# Designing a helical minibinder against a basic surface of a YlxR protein

A surface crowded with lysine and arginine poses an awkward chemical problem: its side chains are long, mobile and well solvated, and a binder has to repay the cost of ordering them and displacing their water. The target here, a YlxR domain-containing protein from Bacillota, presented such a surface.

Target sequence: MKVRKMPLRKCIGCMESKPKKELIRIVRSKDGEMKLDVTGKSAGRGAYICNDMDCFKKMHKKKGLNKAFQQEVDEAIYKQLQEELIKNGE

The starting design was a helical minibinder of 94 residues: SEEVEEEVIYLIEDLQYAEKILMKKPPSEKKSDILIMIDLIIMELDIIFEMPSPKSLKKLRKFRKMLKKAKKVVKKGKDSYNLFKKLVKFLKNQ

The two are predicted to dock like this:
Amino acid sequence: MKVRKMPLRKCIGCMESKPKKELIRIVRSKDGEMKLDVTGKSAGRGAYICNDMDCFKKMHKKKGLNKAFQQEVDEAIYKQLQEELIKNGE
Amino acid sequence: SEEVEEEVIYLIEDLQYAEKILMKKPPSEKKSDILIMIDLIIMELDIIFEMPSPKSLKKLRKFRKMLKKAKKVVKKGKDSYNLFKKLVKFLKNQ
């Protein structure tokens, strides 16, 4: 079976490269606001993560947002994004 | 088409490589702006991947030449802001 090449992004939780459609984009706007980018088209800097709470927990433990966005990221923002991820999974 | 899809993947990987180099530089507003422009470029390339036109391949091949110049500037550690701005304008132009 021939595998079609797809554009890939890396999950900041498990560090596996996956098709963009299988990942959730976390966007930081130029103003510094961070949110889940459900459409994948929001303006700003993006990082990608599996729709999987285990990947979020791995990312949180290693300060994955701080590394991806190269800035201090408050625990309140991590909690906010985790709650958004839970809502997206419903 | 297969040629368009392959060119888009090549260009995205090339942009991700440039992004990796830029991420090693100290934080600055210009670095942040360039990284945001790279995200915009990749979004435009994703659209071309999903909805190619008869002109897509020629446009992508011209873009590739422009990106090659910007990548050289990034590798040298020089200011690539204006080159990436031109790349964004080129992709958004019909």
């Amino acid at each position: 079976m021939k595998v079609r090449k797809m554009p890939l992004r890396k999950c900041i939780g498990c560090m596996e490269s996956k098709p963009k459609k299988e990942l959730i984009r976390i966007v930081r706007s130029k103003d510094g606001e961070m949110k889940l980018d459900v459409t994948g088209k929001s303006a700003g800097r993006g990082a990608y993560i599996c729709n999987d709470m285990d990947c979020f927990k791995k990312m949180h433990k290693k300060k994955g947002l701080n590394k991806a966005f190269q800035q201090e990221v408050d625990e309140a923002i991590y909690k906010q994004l985790q709650e958004e991820l839970i809502k997206n999974g419903e | 088409s297969e040629e368009v899809e392959e060119e888009v993947i090549y260009l995205i990987e090339d942009l991700q490589y440039a992004e990796k180099i830029l991420m090693k530089k100290p934080p600055s507003e210009k670095k942040s702006d360039i990284l945001i422009m790279i995200d915009l470029i990749i979004m435009e390339l994703d659209i071309i991947f999903e909805m190619p036109s008869p002109k897509s391949l020629k446009k992508l091949r011209k873009f590739r030449k422009m990106l090659k110049k910007a990548k050289k500037v990034v590798k040298k550690g020089k200011d690539s802001y204006n080159l990436f701005k031109k790349l964004v304008k080129f992709l958004k132009n019909q």

Nothing was measured at the bench; all structures and binding effects were predicted by computation.

In the starting model, binder helix 1 lay along target residues R4 to L8, while helix 2 reached target R9, K20, R25, K30 and the stretch from G44 to G46. A script chose the edits, and each mutant was built on and compared with the incumbent, the best design so far.

## 1. Y10E and I42K

Y10E changed a helix 1 tyrosine with no lasting target contact, and I42K a helix 2 isoleucine that grazed target R9. Predicted binding was much weaker, and the mutant could not be placed reliably. A lysine beside an arginine might have been repulsive, but this pair alone could not establish that.

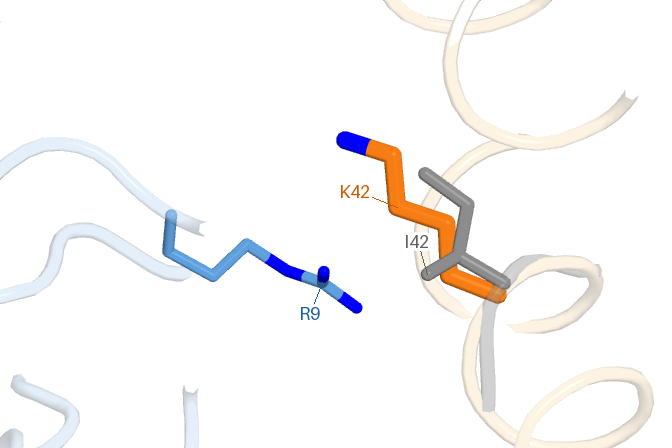
I42K near target R9, overlaid on the incumbent's pose, with the old side chain gray, the new one orange and the target blue. These views use one predicted model apiece and draw its polar contacts as dashes; the text counts only contacts that most of the models share.

## 2. K20E and M23K

On binder helix 1, K20 made no steady contact, whereas M23 rested against target Q70 and hydrogen-bonded to it through the backbone. Together, K20E and M23K were predicted to be strongly deleterious. No convincing complex emerged, perhaps because a charged lysine substituted poorly for methionine's packing.

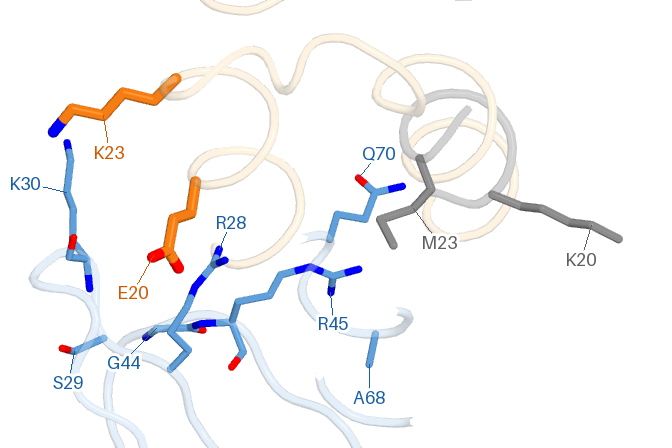
M23K and K20E on the incumbent's pose, with target R28, K30, R45 and Q70 among the residues drawn.

## 3. S32E and N82K

S32E replaced a helix 2 serine that only brushed target R28, and N82K altered a helix 4 position with no stable partner. The pair was predicted to improve binding, and this mutant became the incumbent.

Binder E32 formed salt bridges with target R28 and R45 and packed against R45, while K82 stayed unengaged. Target R45 also gained packing from binder I36 but lost its bridges to E19 and D39. The longer, acidic side chain at 32 was the likelier contributor, although it was never tested alone.

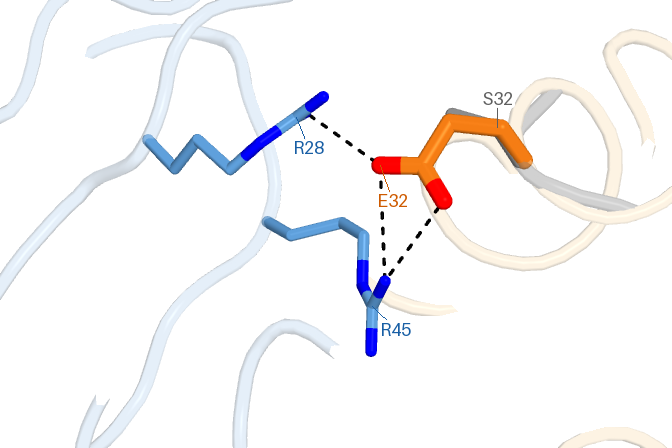
S32E with target R28 and R45.

## 4. E2L, E32G and F49Y

E2L removed a helix 1 salt bridge to target K2, E32G removed the acid serving target R28 and R45, and F49Y added a hydroxyl to the helix 2 ring lying on target R4, M6 and P7. These edits were predicted to impair binding severely, leaving the pose uncertain. Lost charge pairing and a helix loosened by glycine were both plausible causes.

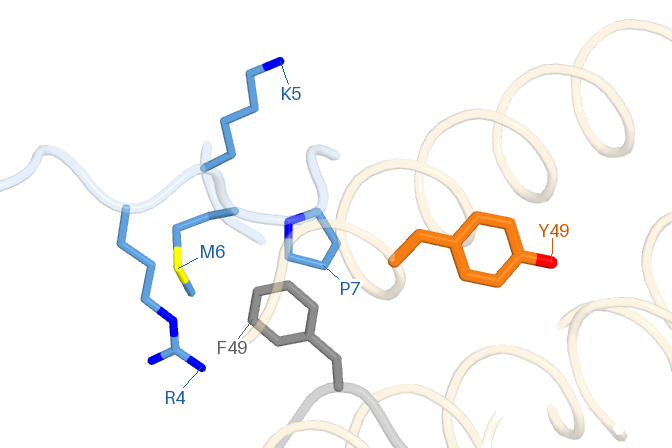
F49Y superimposed on the incumbent's pose beside target R4, K5, M6 and P7.

## 5. Y10E, I42K and V73A

Y10E and I42K returned, now with V73A in helix 3. Of the old residues, only I42 had even a marginal contact, with target R9. The combination was predicted to be beneficial, and all three edits were carried forward.

Binder K42 packed against target R9 despite their like charges, E10 and A73 made no steady contacts, and M43 lost its packing on target K41. These contacts did not explain the gain. The reversal from mutant 1 could have reflected V73A, the S32E and N82K background, or both.

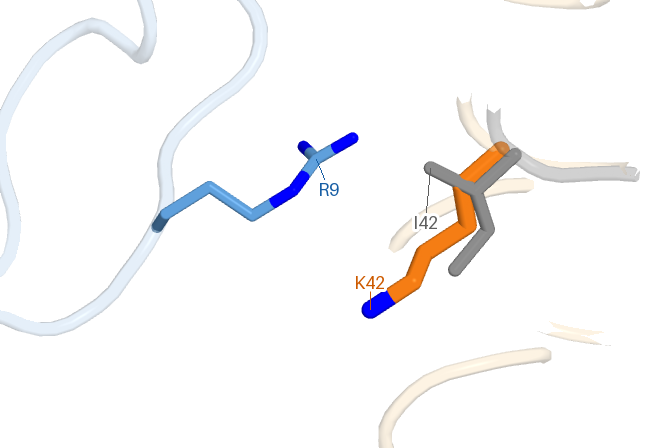
I42K beside target R9.

## 6. E5K, I9L and F49E

E5K reversed a helix 1 charge paired with target R4, I9L reshaped a side chain resting on target K5 and M6, and F49E replaced the ring covering target R4, M6 and P7. Predicted binding was far weaker, with no dependable arrangement of the chains. A carboxylate probably suited methionine and proline poorly, however basic their surroundings, though the other edits may have shared the blame.

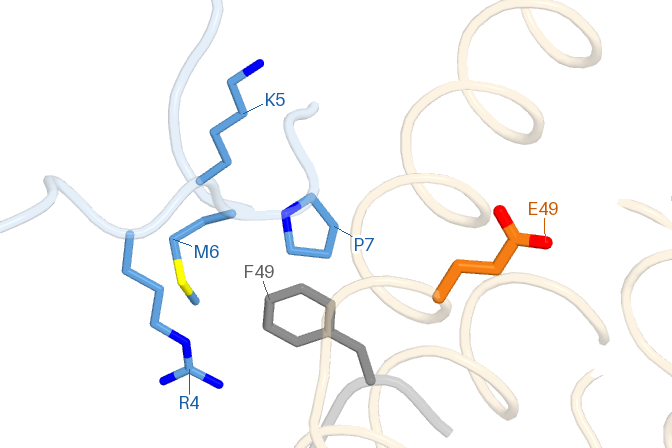
F49E placed on the incumbent's pose, with target R4 through P7.

## 7. I12L, M23L and K31N

Binder I12 in helix 1 lay against target P7, while M23 and helix 2 residue K31 both engaged target Q70. The edits I12L, M23L and K31N were predicted to be highly deleterious. The model settled on no clear pose. Leucine kept the hydrophobicity but changed the shape, and asparagine may have been too short to reach Q70.

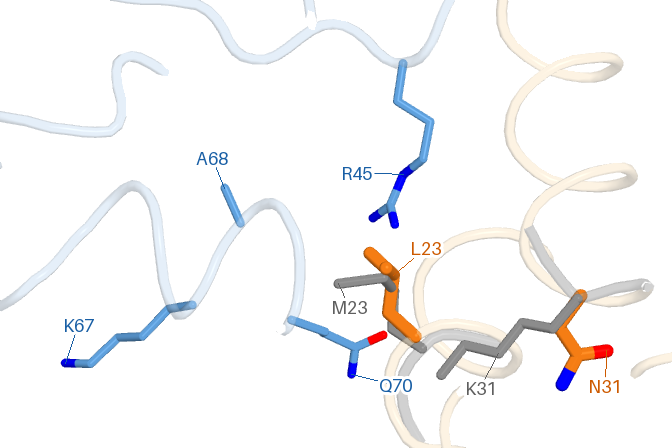
M23L and K31N overlaid on the incumbent's pose near target R45, K67, A68 and Q70.

## 8. Q16E and F49E

Q16E altered a helix 1 glutamine hydrogen-bonded to the backbone of target L8, and F49E again removed the ring from target R4, M6 and P7. This was predicted to impair binding greatly, and no contacts could be assigned with confidence. Lost nonpolar packing was again a suspect, as was glutamate's inability to donate a hydrogen bond.

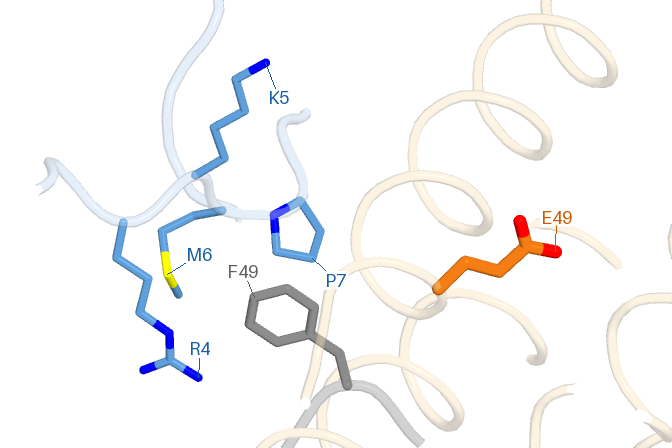
F49E against target R4, K5, M6 and P7, using the incumbent's pose.

## 9. M23V and D46Q

M23V shortened the residue against target Q70, and D46Q neutralized a helix 2 aspartate bridging target R9 and K20. The mutant had much weaker predicted binding and no trustworthy pose. An amide can hydrogen-bond, but it probably could not replace a negative charge between two cations.

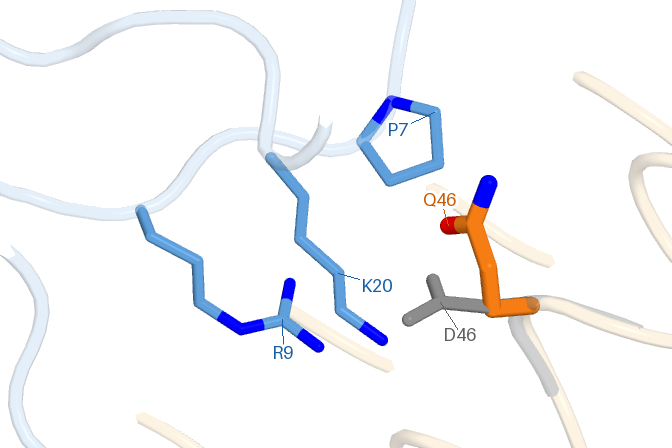
D46Q mapped onto the incumbent's pose with target P7, R9 and K20.

## 10. I9E, E32R and F49Y

Binder I9 packed on target K5 and M6, E32 paired with target R28 and R45, and F49 covered target R4, M6 and P7. Combining I9E, E32R and F49Y was predicted to be severely deleterious. Without a reliable complex, I could only infer that an arginine facing arginines, or a charge in a packing position, was costly.

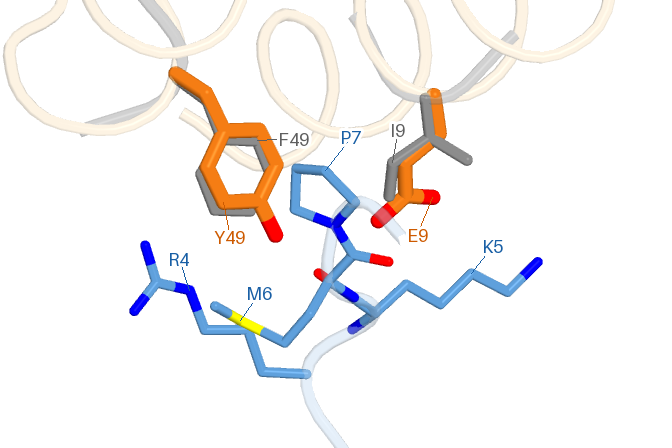
F49Y and I9E on the incumbent's pose alongside target R4 through P7.

## 11. E32Y, K42Y and E50Q

On helix 2, E32Y replaced the partner of target R28 and R45, K42Y the lysine against target R9, and E50Q an acid skimming target M6 and K21. Predicted binding weakened sharply, and the binder's placement became uncertain. Every mutant that removed E32 fared badly, consistent with a useful charge there, although each carried other edits.

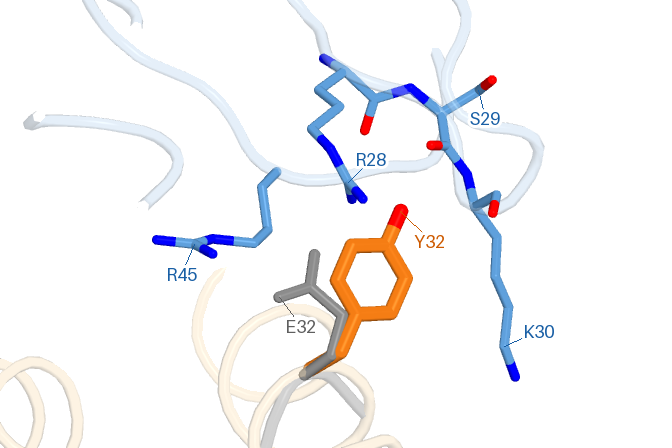
E32Y superimposed on the incumbent's pose near target R28, S29, K30 and R45.

## 12. E2S, E5R and M43I

E2S and E5R removed the acids paired with target K2 and R4, respectively, and M43I changed a helix 2 methionine lying on target R25. The net effect was predicted to be roughly neutral, so the incumbent stayed.

Binder S2 had no steady partner, R5 sat near the like charge of target R4, and I43 packed on target K41. Binder F49 lost contact with R4, while D46 gained packing on target K20. Either the N-terminal salt bridges mattered little or M43I offset their loss.

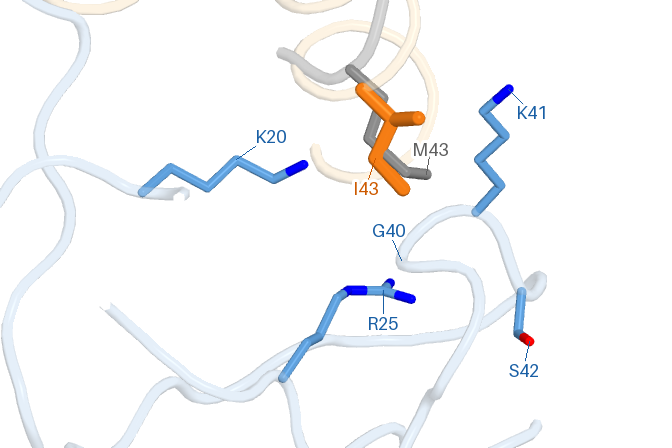
M43I with target K20, R25, G40, K41 and S42.

## 13. M23Y and D46Q

M23Y put a ring where methionine had met target Q70, and D46Q again took away the charge between target R9 and K20. The pair was predicted to impair binding heavily and gave no credible pose. The resemblance to mutant 9 pointed toward D46Q, but both mutants had also lost M23.

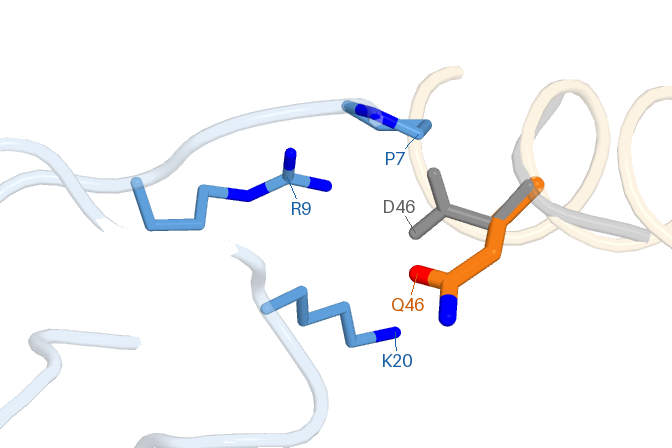
D46Q beside target P7, R9 and K20, overlaid on the incumbent's pose.

## 14. Q16L and L35R

Q16L removed the amide bonded to the backbone of target L8, and L35R replaced a helix 2 leucine lying along target R45. Far weaker binding was predicted, with no well-defined complex. Leucine can pack on an arginine without electrostatic cost, whereas a second arginine may have repelled it.

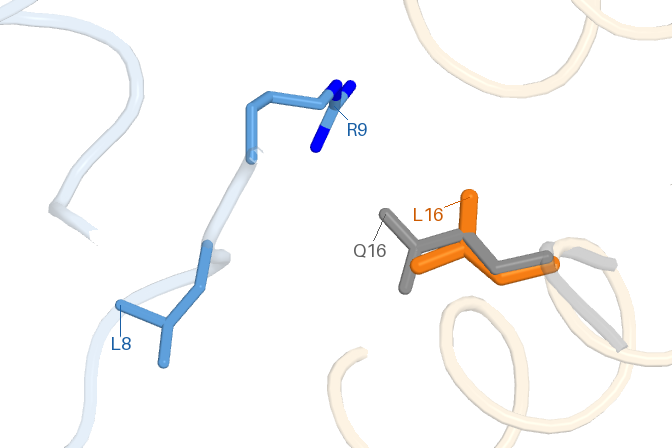
Q16L laid over the incumbent's pose near target L8 and R9.

## 15. I36Y and M43I

On helix 2, I36 touched target G44 and R45, and M43 touched target R25. With I36Y and M43I, predicted binding was stronger, and the mutant became the incumbent.

Binder Y36 lay on target A43 and G44, I43 met target K41, and D46 gained packing on target K20. Binder Q16 lost its hydrogen bond to target L8, and K42 its packing on target R9. Small residues leave a loop's backbone accessible, which may have suited a flat ring. M43I had also appeared in the neutral mutant 12, hinting at a role for tyrosine, but neither edit was isolated.

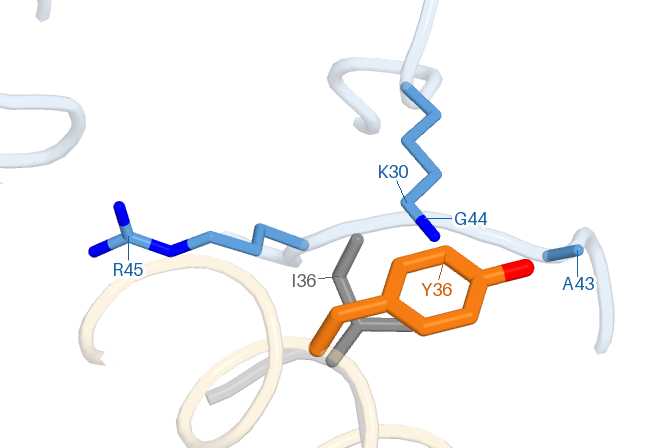
I36Y with target K30, A43, G44 and R45.

## 16. I43D and D46E

I43D put an acid where isoleucine had packed on target K41, and D46E lengthened the acid engaging target R9 and K20. The edits were predicted to be strongly deleterious, and the pose was unresolved. The lysine may have served more as a hydrocarbon surface than as a charge partner, or glutamate may have fitted poorly at 46.

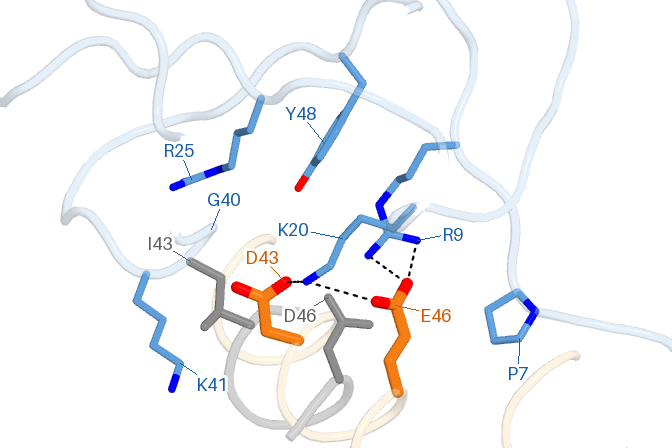
D46E and I43D among target residues including R9, K20, R25 and K41.

## 17. K31H and D46E

K31H replaced the lysine hydrogen-bonded to target Q70, and D46E again extended the partner of target R9 and K20. Predicted binding was much weaker.

Binder H31 made no steady contact, while E46 kept the salt bridges and packed on target P7 and K20. Binder Q16 regained its bond to target L8, and Y36 added packing on target R45. The lost bond to Q70 or strain from the longer acid could have been responsible; retained salt bridges did not guarantee a favorable prediction.

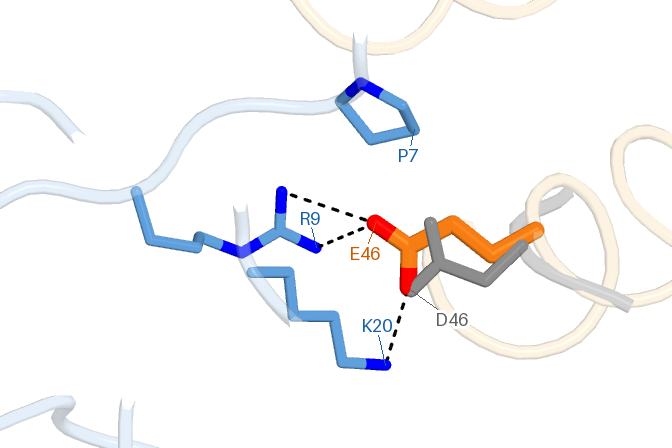
D46E with target P7, R9 and K20.

## The final design and what this target wants

Mutant 15 was the overall best, carrying Y10E, S32E, I36Y, I42K, M43I, V73A and N82K, with far stronger predicted binding than the start.

Final sequence: SEEVEEEVIELIEDLQYAEKILMKKPPSEKKEDILYMIDLIKIELDIIFEMPSPKSLKKLRKFRKMLKKAKKAVKKGKDSYKLFKKLVKFLKNQ

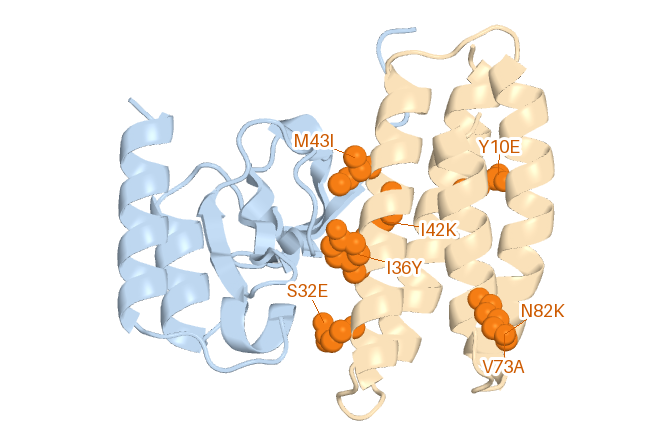
The final complex, with the target pale blue, the binder pale orange and side chains differing from the start as orange spheres.

The predictions favored acids placed along binder helix 2. In the final model, E32 paired with target R45, D33 with K30, D39 with R25, D46 with R9 and K20, and E50 with K21. Positions 33 and 39 were never edited, so their support was structural only.

They also favored nonpolar or aromatic packing: binder I9, I12 and F49 around target M6 and P7, L35 on target R45, Y36 on target A43 and G44, and I43 on target K41. Binder M23 and K31, both long and flexible, held target Q70.

Since edits always came in groups, the warnings are inferences. The predictions argued against removing the acid at binder position 32, changing M23, K31, D46 or F49 even conservatively, replacing Q16, or putting charge at positions 9, 35 and 43. Even on this basic target, they favored negative charge where it could meet a cation, and well-fitted nonpolar side chains in between.